# Fitting a nanobody to a sigma-70 region 4 domain protein

The surface our nanobody covers is mostly helical, mixing hydrophobic patches with charged side chains. It belongs to an RNA polymerase sigma-70 region 4 domain-containing protein from Nitrospirota. Every structure and binding verdict here is computed, not measured.

Target: MAEKWYDDLPDDAFLTETDKAYEKAVSTIRDGLNKGLDFDSACAAIEAKNEEMRRHIIDDMLKVLIAEEHFTKNVTLAELAEKLKVSADRLESAKAEMLEDVKNSSIKAFYKSLKPGNA

Starting nanobody: QVQLVESGGGLVQAGGSLRLSCAASGRNFIKLFTGWFRQAPGKEREFVAVVSLYIDITDYAHSVKGRFTISRDNAKNTVYLQMNSLKPEDTAVYYCAVLVRLLGGRYRLYWGQGTQVTVSS

In silico complex, binder last:
Amino acid sequence: MAEKWYDDLPDDAFLTETDKAYEKAVSTIRDGLNKGLDFDSACAAIEAKNEEMRRHIIDDMLKVLIAEEHFTKNVTLAELAEKLKVSADRLESAKAEMLEDVKNSSIKAFYKSLKPGNA
Amino acid sequence: QVQLVESGGGLVQAGGSLRLSCAASGRNFIKLFTGWFRQAPGKEREFVAVVSLYIDITDYAHSVKGRFTISRDNAKNTVYLQMNSLKPEDTAVYYCAVLVRLLGGRYRLYWGQGTQVTVSS
Repeated sequence: MAEKWYDDLPDDAFLTETDKAYEKAVSTIRDGLNKGLDFDSACAAIEAKNEEMRRHIIDDMLKVLIAEEHFTKNVTLAELAEKLKVSADRLESAKAEMLEDVKNSSIKAFYKSLKPGNA
Repeated sequence: QVQLVESGGGLVQAGGSLRLSCAASGRNFIKLFTGWFRQAPGKEREFVAVVSLYIDITDYAHSVKGRFTISRDNAKNTVYLQMNSLKPEDTAVYYCAVLVRLLGGRYRLYWGQGTQVTVSS
């Protein structure tokens, strides 16, 4: 399984206009957090095409902060919850979803579920 | 955007050792796996080793098990490949690759520039 995990991975790493829109929204959130806003207040300023995109940006931003602060810098989830003024339960749920994604990314199963048909 | 820089390649005699490094930079993504691949002249790129950031998962190609060890330094965002007991058939360009999840739920595989490893008999 692991010897061939990369056979089903996408080779393409292009930035799209959608990727650029997400990066702009993330910059807005980070600027707000740097000014001392809580997480929800920092997110209030983002521009998103629709509510679905807005929810995806906000949800994924929490996961990015967990990766950067908790897993890379060893900040506890309790400390991060205090810094962002979000509930610990919200951070625990975001972390659980993130770890499930890592578990489900066994190469064959994960990439078959993402691609139209089977490459 | 993710940028990967490999280093540590070179010329070594059979039986020798090299340590490759892969330094990642960039923000706004979640790393799922970081791995090493290699491509010898006239051959297709092949998997060498992989490590996960958040869970203790490692794996190796059969041809390198017991000789190569993948590891990482979380604080430096760097992944290492220790290559021992090198053989001429290990000669290749070695590429670091990272699978990430971007914001919005898309997945991307990013590649480094490659570092040459040459093992002489």

Numbering is sequential along each chain rather than by antibody convention. Each round edits the binder's parent sequence, the best design so far.

## Round 1

Problem: In CDR3, G104's backbone hydrogen-bonds to target D60, which G105 grazes. Are G104→V and G105→E enhancing, neutral or detrimental?

Solution: Neutral, by prediction, so the parent stays. The pose shifts and valine reaches target Y22 and H56. The backbone bond survives, so it apparently does not require glycine.

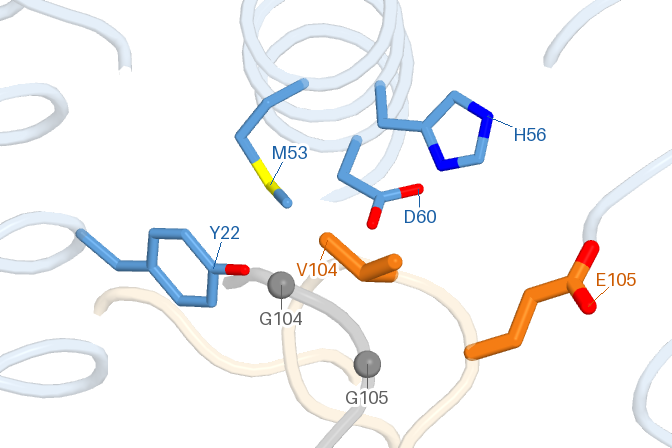
G104→V and G105→E near target Y22, H56 and D60, with old side chains gray, new ones orange and target residues blue. Dashes in these pictures mark polar contacts in a single prediction; some don't hold up in repeat predictions, and the text doesn't count them.

## Round 2

Problem: L32 (CDR1) touches target V102, Y54 (CDR2) meets target F71 and M98, and L102 (CDR3) skims target D60. With L32→R, Y54→V and L102→M, do we retain, exceed or fall short of the parent's predicted binding?

Solution: We fall far short and discard them. No reliable pose emerges. Arginine may suit a hydrophobic contact poorly, but no edit is isolated.

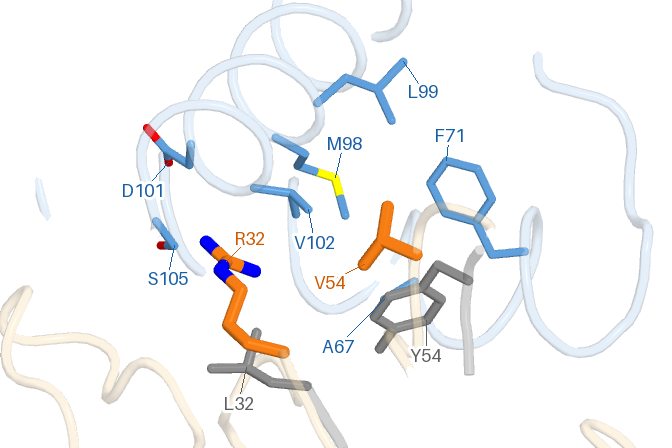
Y54→V and L32→R near target F71, M98 and V102.

## Round 3

Problem: I55 (CDR2) meets target V102 and K103. In CDR3, L103 touches target Y22, V26, D60 and V64, while G105 grazes target D60. Do I55→L, L103→A and G105→R strengthen predicted binding?

Solution: Yes, and all three carry forward. In a shifted pose, leucine adds target L99 and arginine reaches target H56. These contacts may outweigh the packing that alanine gives up.

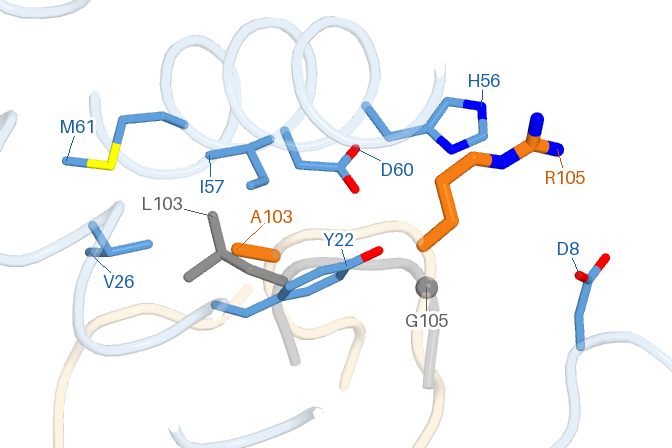
L103→A and G105→R near target Y22, H56 and D60.

## Round 4

Problem: N28 (CDR1) touches target V26 and hydrogen-bonds to target R30; R105 rests against target H56. Say we introduce N28→T and R105→G: gain, loss or no real change?

Solution: A large predicted loss, so the parent stands. Without a trustworthy pose, contacts cannot tell us why.

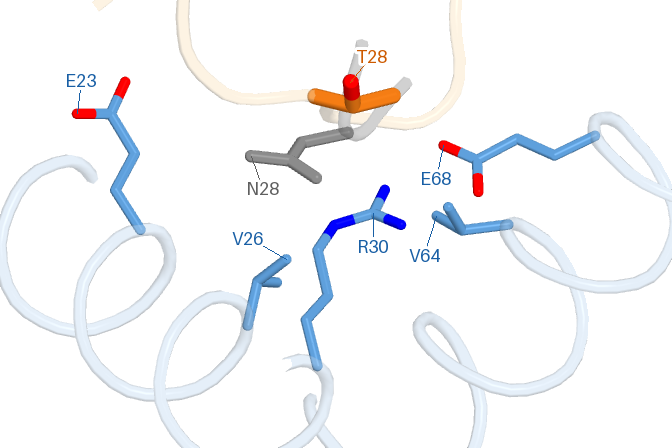
N28→T near target V26 and R30.

## Round 5

Problem: A103 in CDR3 only brushes target Y22 and D60. If the binder carried A103→D, would predicted binding get stronger?

Solution: No, it weakens sharply, and we keep alanine. No convincing pose forms, probably because aspartate puts negative charge beside target D60 in partly hydrophobic surroundings.

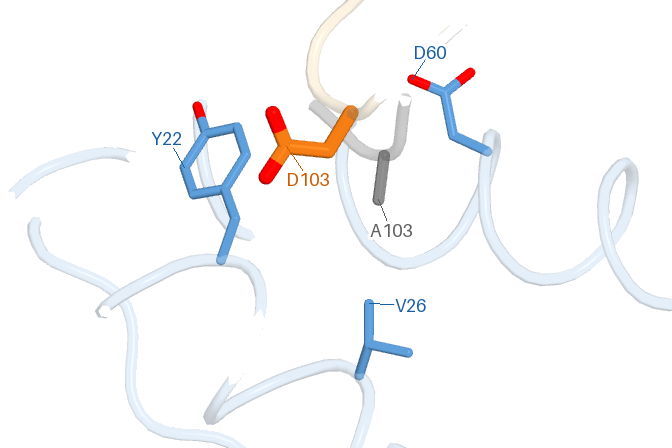
A103→D laid onto the parent's pose, near target Y22, V26 and D60.

## Round 6

Problem: Y107 (CDR3) hydrogen-bonds to target D101 and lies against target F110. Should we worry about Y107→V?

Solution: Yes, binding is predicted to worsen greatly, so tyrosine stays. The pose moves and valine merely grazes target S105. Both the ring and its hydroxyl are gone, which likely removes an anchor.

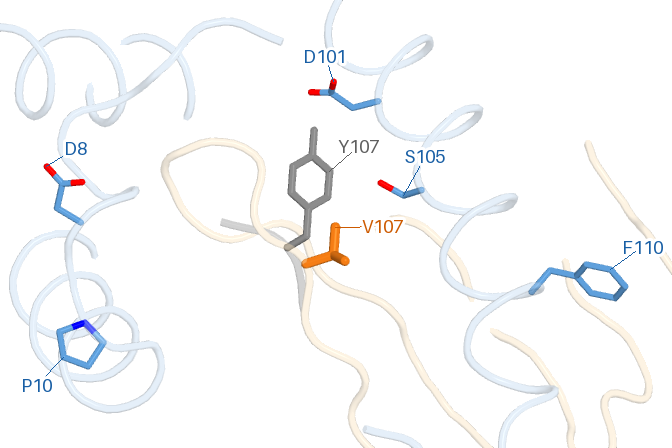
Y107→V near target D101, S105 and F110.

## Round 7

Problem: R106 and R108 in CDR3 both form salt bridges with target D19. How would you classify R106→V with R108→K?

Solution: Strongly detrimental in the model, and not kept. Lysine preserves its bridge, but valine finds no steady partner, and binder Y107 loses its bond to target D101. The damage may therefore spread along the loop.

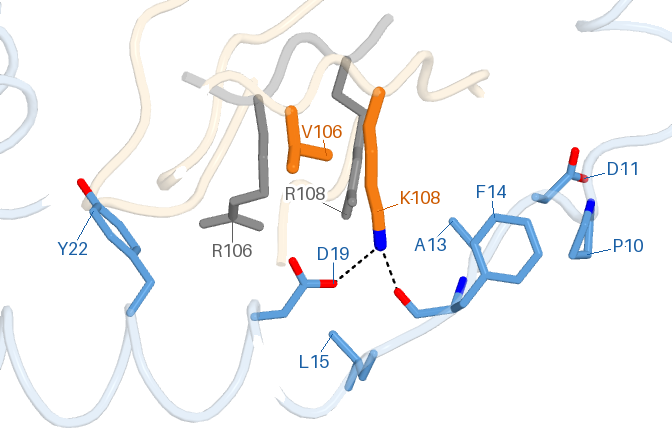
R106→V and R108→K near target D19 and Y22.

## Round 8

Problem: In CDR1, R27 sits against the like-charged target R30, and F33 touches target V102, S105 and I107. Do R27→K and F33→H match, exceed or trail the parent?

Solution: They exceed its predicted binding and carry forward. Lysine largely withdraws from target R30, while histidine hydrogen-bonds to target S105 and the backbone of target V102 and S105. Either reduced repulsion or the new bonds could be responsible.

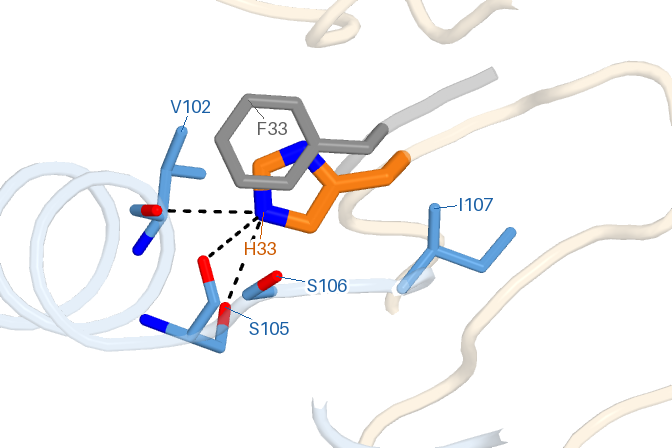
F33→H near target V102, S105 and I107.

## Round 9

Problem: N28 contacts target V26 and R30. In CDR2, Y54 covers target A67, F71, M98 and V102, and L55 meets target L99, V102 and K103. Do N28→T, Y54→V and L55→G bring stronger binding?

Solution: No, predicted binding matches the parent, which stays. Threonine meets target E23 and V26, valine touches target F71 and L99, and glycine loses contact. Binder L53 now reaches target M98 and V102, perhaps compensating. So neither N28→T nor Y54→V is always harmful.

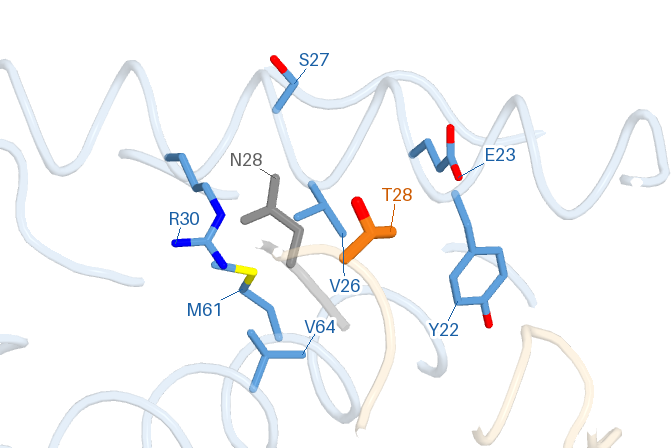
N28→T near target E23, V26 and R30.

## Round 10

Problem: K27 skims target R30 and E68, H33 bonds to target V102 and S105, and L109 (CDR3) meets target I107, F110 and Y111. Suppose we make K27→R, H33→Y and L109→F: gain, loss or neither?

Solution: A large predicted loss; all are dropped. The pose shifts and arginine again crowds target R30. Tyrosine keeps the bonds to the target backbone but loses the one to target S105's side chain, while phenylalanine trades target I107 and Y111 for L114. Any of these could contribute.

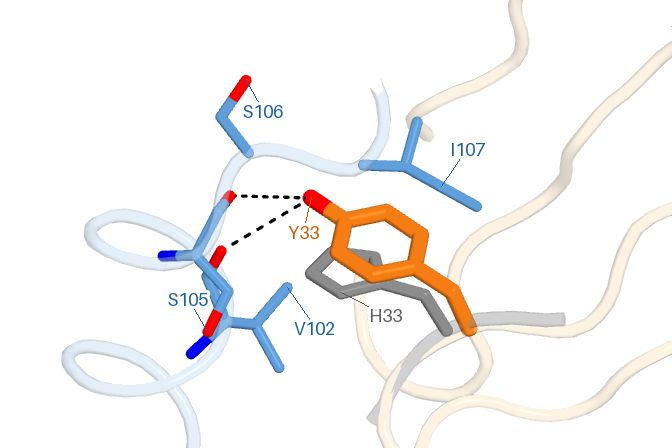
H33→Y near target V102, S105 and I107.

## Round 11

Problem: N28 bonds to target R30, Y54 covers the patch around target F71, and L99 (CDR3) touches target I107 and F110. Would N28→Y, Y54→K and L99→A tighten binding?

Solution: No, it is predicted to weaken greatly, and the parent stands. Alanine keeps its partners, but tyrosine loses the R30 bond and lysine lies against target F71 and L99. The pose shifts and binder L55 disengages, possibly because charge suits this hydrophobic patch badly.

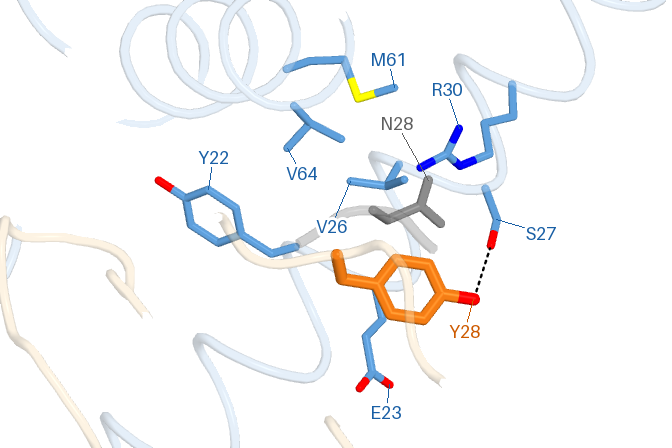
N28→Y near target E23, V26 and R30.

## Round 12

Problem: R105 in CDR3 now lies near the like-charged target K63. Is R105→V cause for concern?

Solution: No, it seems to leave predicted binding alone, and the parent stays. Valine makes no lasting contact, suggesting that this arginine contributes little here.

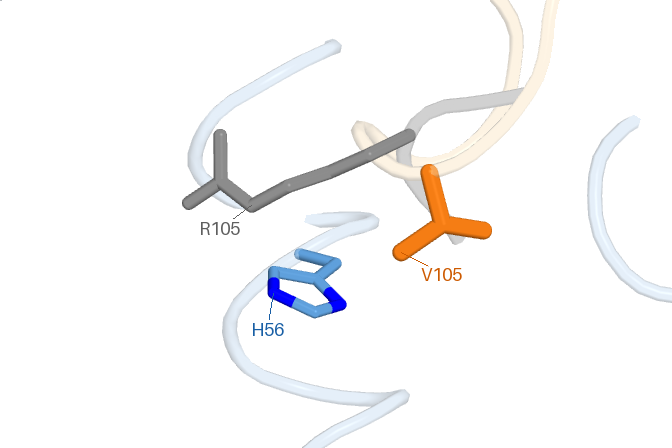
R105→V near target H56.

## Round 13

Problem: R105 lies near target K63, and R106 forms a salt bridge with target D19. Are R105→G and R106→G together enhancing, neutral or detrimental?

Solution: Neutral in the model, so both arginines remain. Neither glycine holds the target. The R106 bridge thus looks dispensable, and its loss alone is unlikely to explain round 7.

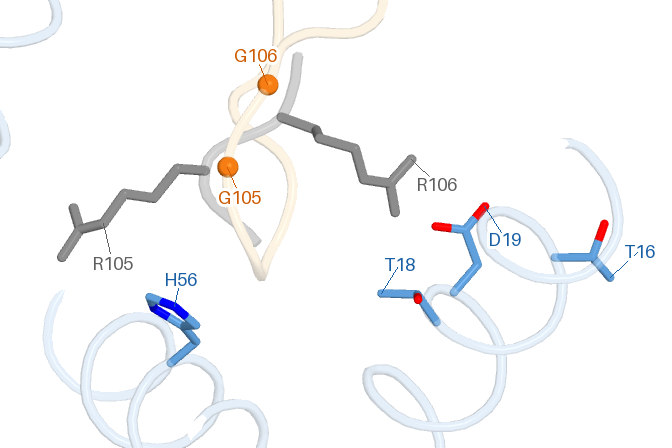
R105→G and R106→G near target D19 and H56.

## Round 14

Problem: A103 in CDR3 now touches only target Y22. Does A103→I retain, exceed or fall short of the parent's binding?

Solution: It exceeds it, by prediction, and carries forward. Isoleucine contacts target Y22, V26, I57, D60 and V64, and binder G104 regains its backbone bond to target D60. It probably fills a hydrophobic hollow that alanine leaves open and aspartate suits poorly.

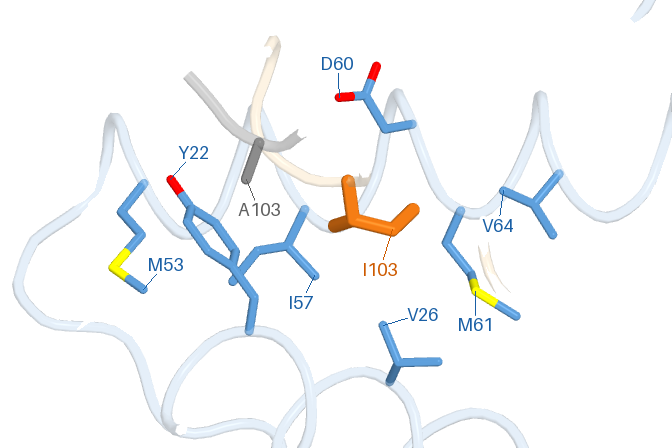
A103→I among target Y22, V26, I57, D60 and V64.

## Round 15

Problem: Y54 touches target F71, M98 and L99, and G104's backbone bonds to target D60. Do Y54→W and G104→L improve predicted binding?

Solution: No, it stays level, and we keep the parent. Tryptophan covers much the same patch. Leucine reaches target F14, M53 and H56 but gives up the backbone bond, so gains and losses may cancel.

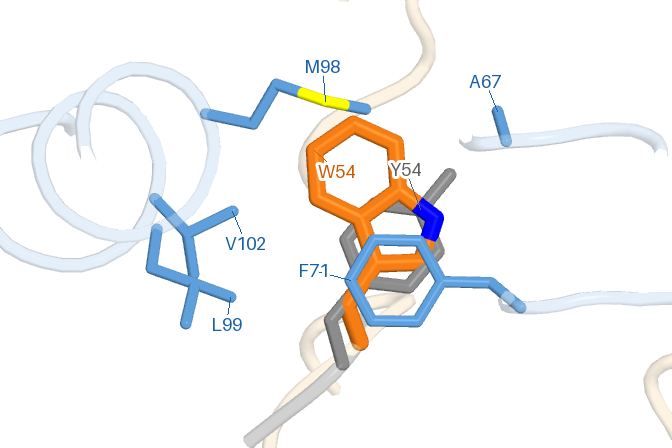
Y54→W near target A67, F71, M98 and V102.

## Round 16

Problem: N28 in CDR1 touches target V26 and hydrogen-bonds to target R30. Say we engineer N28→F: gain, loss or no real change?

Solution: A predicted loss, so asparagine stays. Phenylalanine contacts target Y22, E23 and V26 and gains a backbone bond to Y22, but binder I103 loses target I57 and D60. Threonine lost the R30 bond without net harm in round 9, so bulk is the likelier cause.

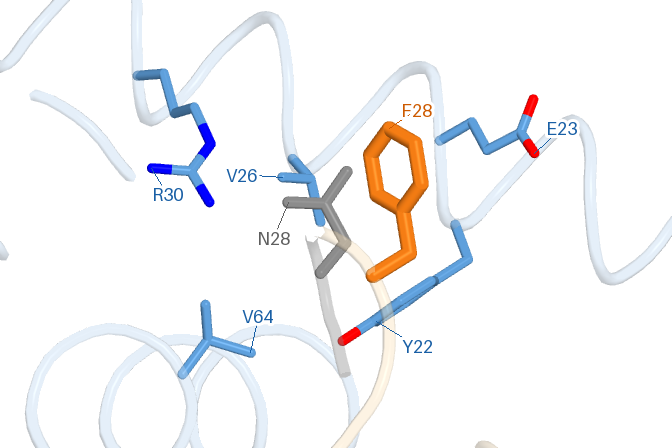
N28→F near target Y22, V26 and R30.

## Round 17

Problem: In CDR2, L53 grazes target V102, and L55 meets target L99, V102 and K103. With L53→Q and L55→Y, would binding get stronger?

Solution: Yes, it is predicted to, and both are kept. Each retains the same partners, while binder L32 regains target V102. Tyrosine may cover its patch more fully, but the contacts do not settle the cause.

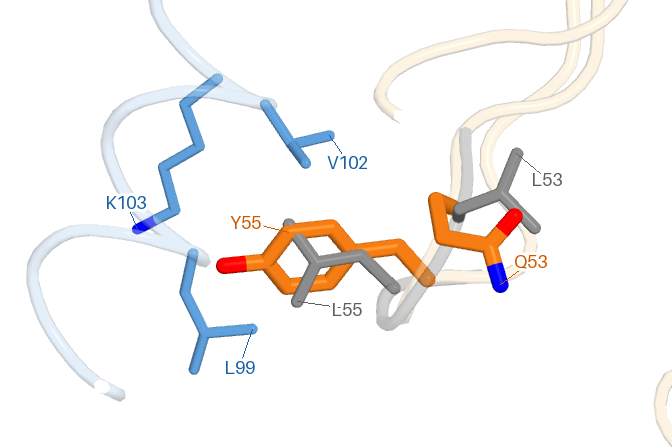
L53→Q and L55→Y near target L99, V102 and K103.

## What this target wants

The best design carries R27→K, F33→H, L53→Q, I55→Y, L103→I and G105→R. Its modelled interface is confident, and it is predicted to bind far better than the start.

Final nanobody: QVQLVESGGGLVQAGGSLRLSCAASGKNFIKLHTGWFRQAPGKEREFVAVVSQYYDITDYAHSVKGRFTISRDNAKNTVYLQMNSLKPEDTAVYYCAVLVRLIGRRYRLYWGQGTQVTVSS

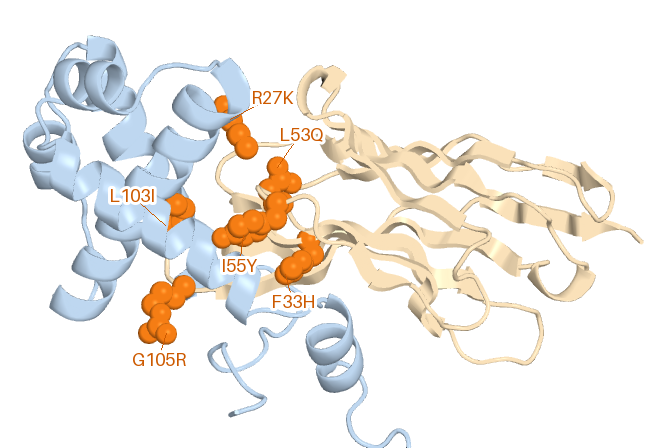
The final complex, target pale blue and binder pale orange, with side chains that differ from the start as orange spheres.

Single edits give the firmest lessons. The predictions favor a branched hydrophobic side chain at binder position 103, against target V26, I57 and V64, and tyrosine at 107, against target D101 and F110. Binder position 28 prefers something small and polar, while 105 is forgiving.

Combined edits suggest histidine at binder position 33 for hydrogen bonding, lysine at 27, and aromatic or hydrophobic residues at 54 and 55. Binder R101 and R108 form salt bridges with the target's aspartates, though their necessity is untested.

The predictions argue against an acid at binder position 103, valine at 107 and a bulky ring at 28. Less certainly, they discourage positive charge at 32 or 54.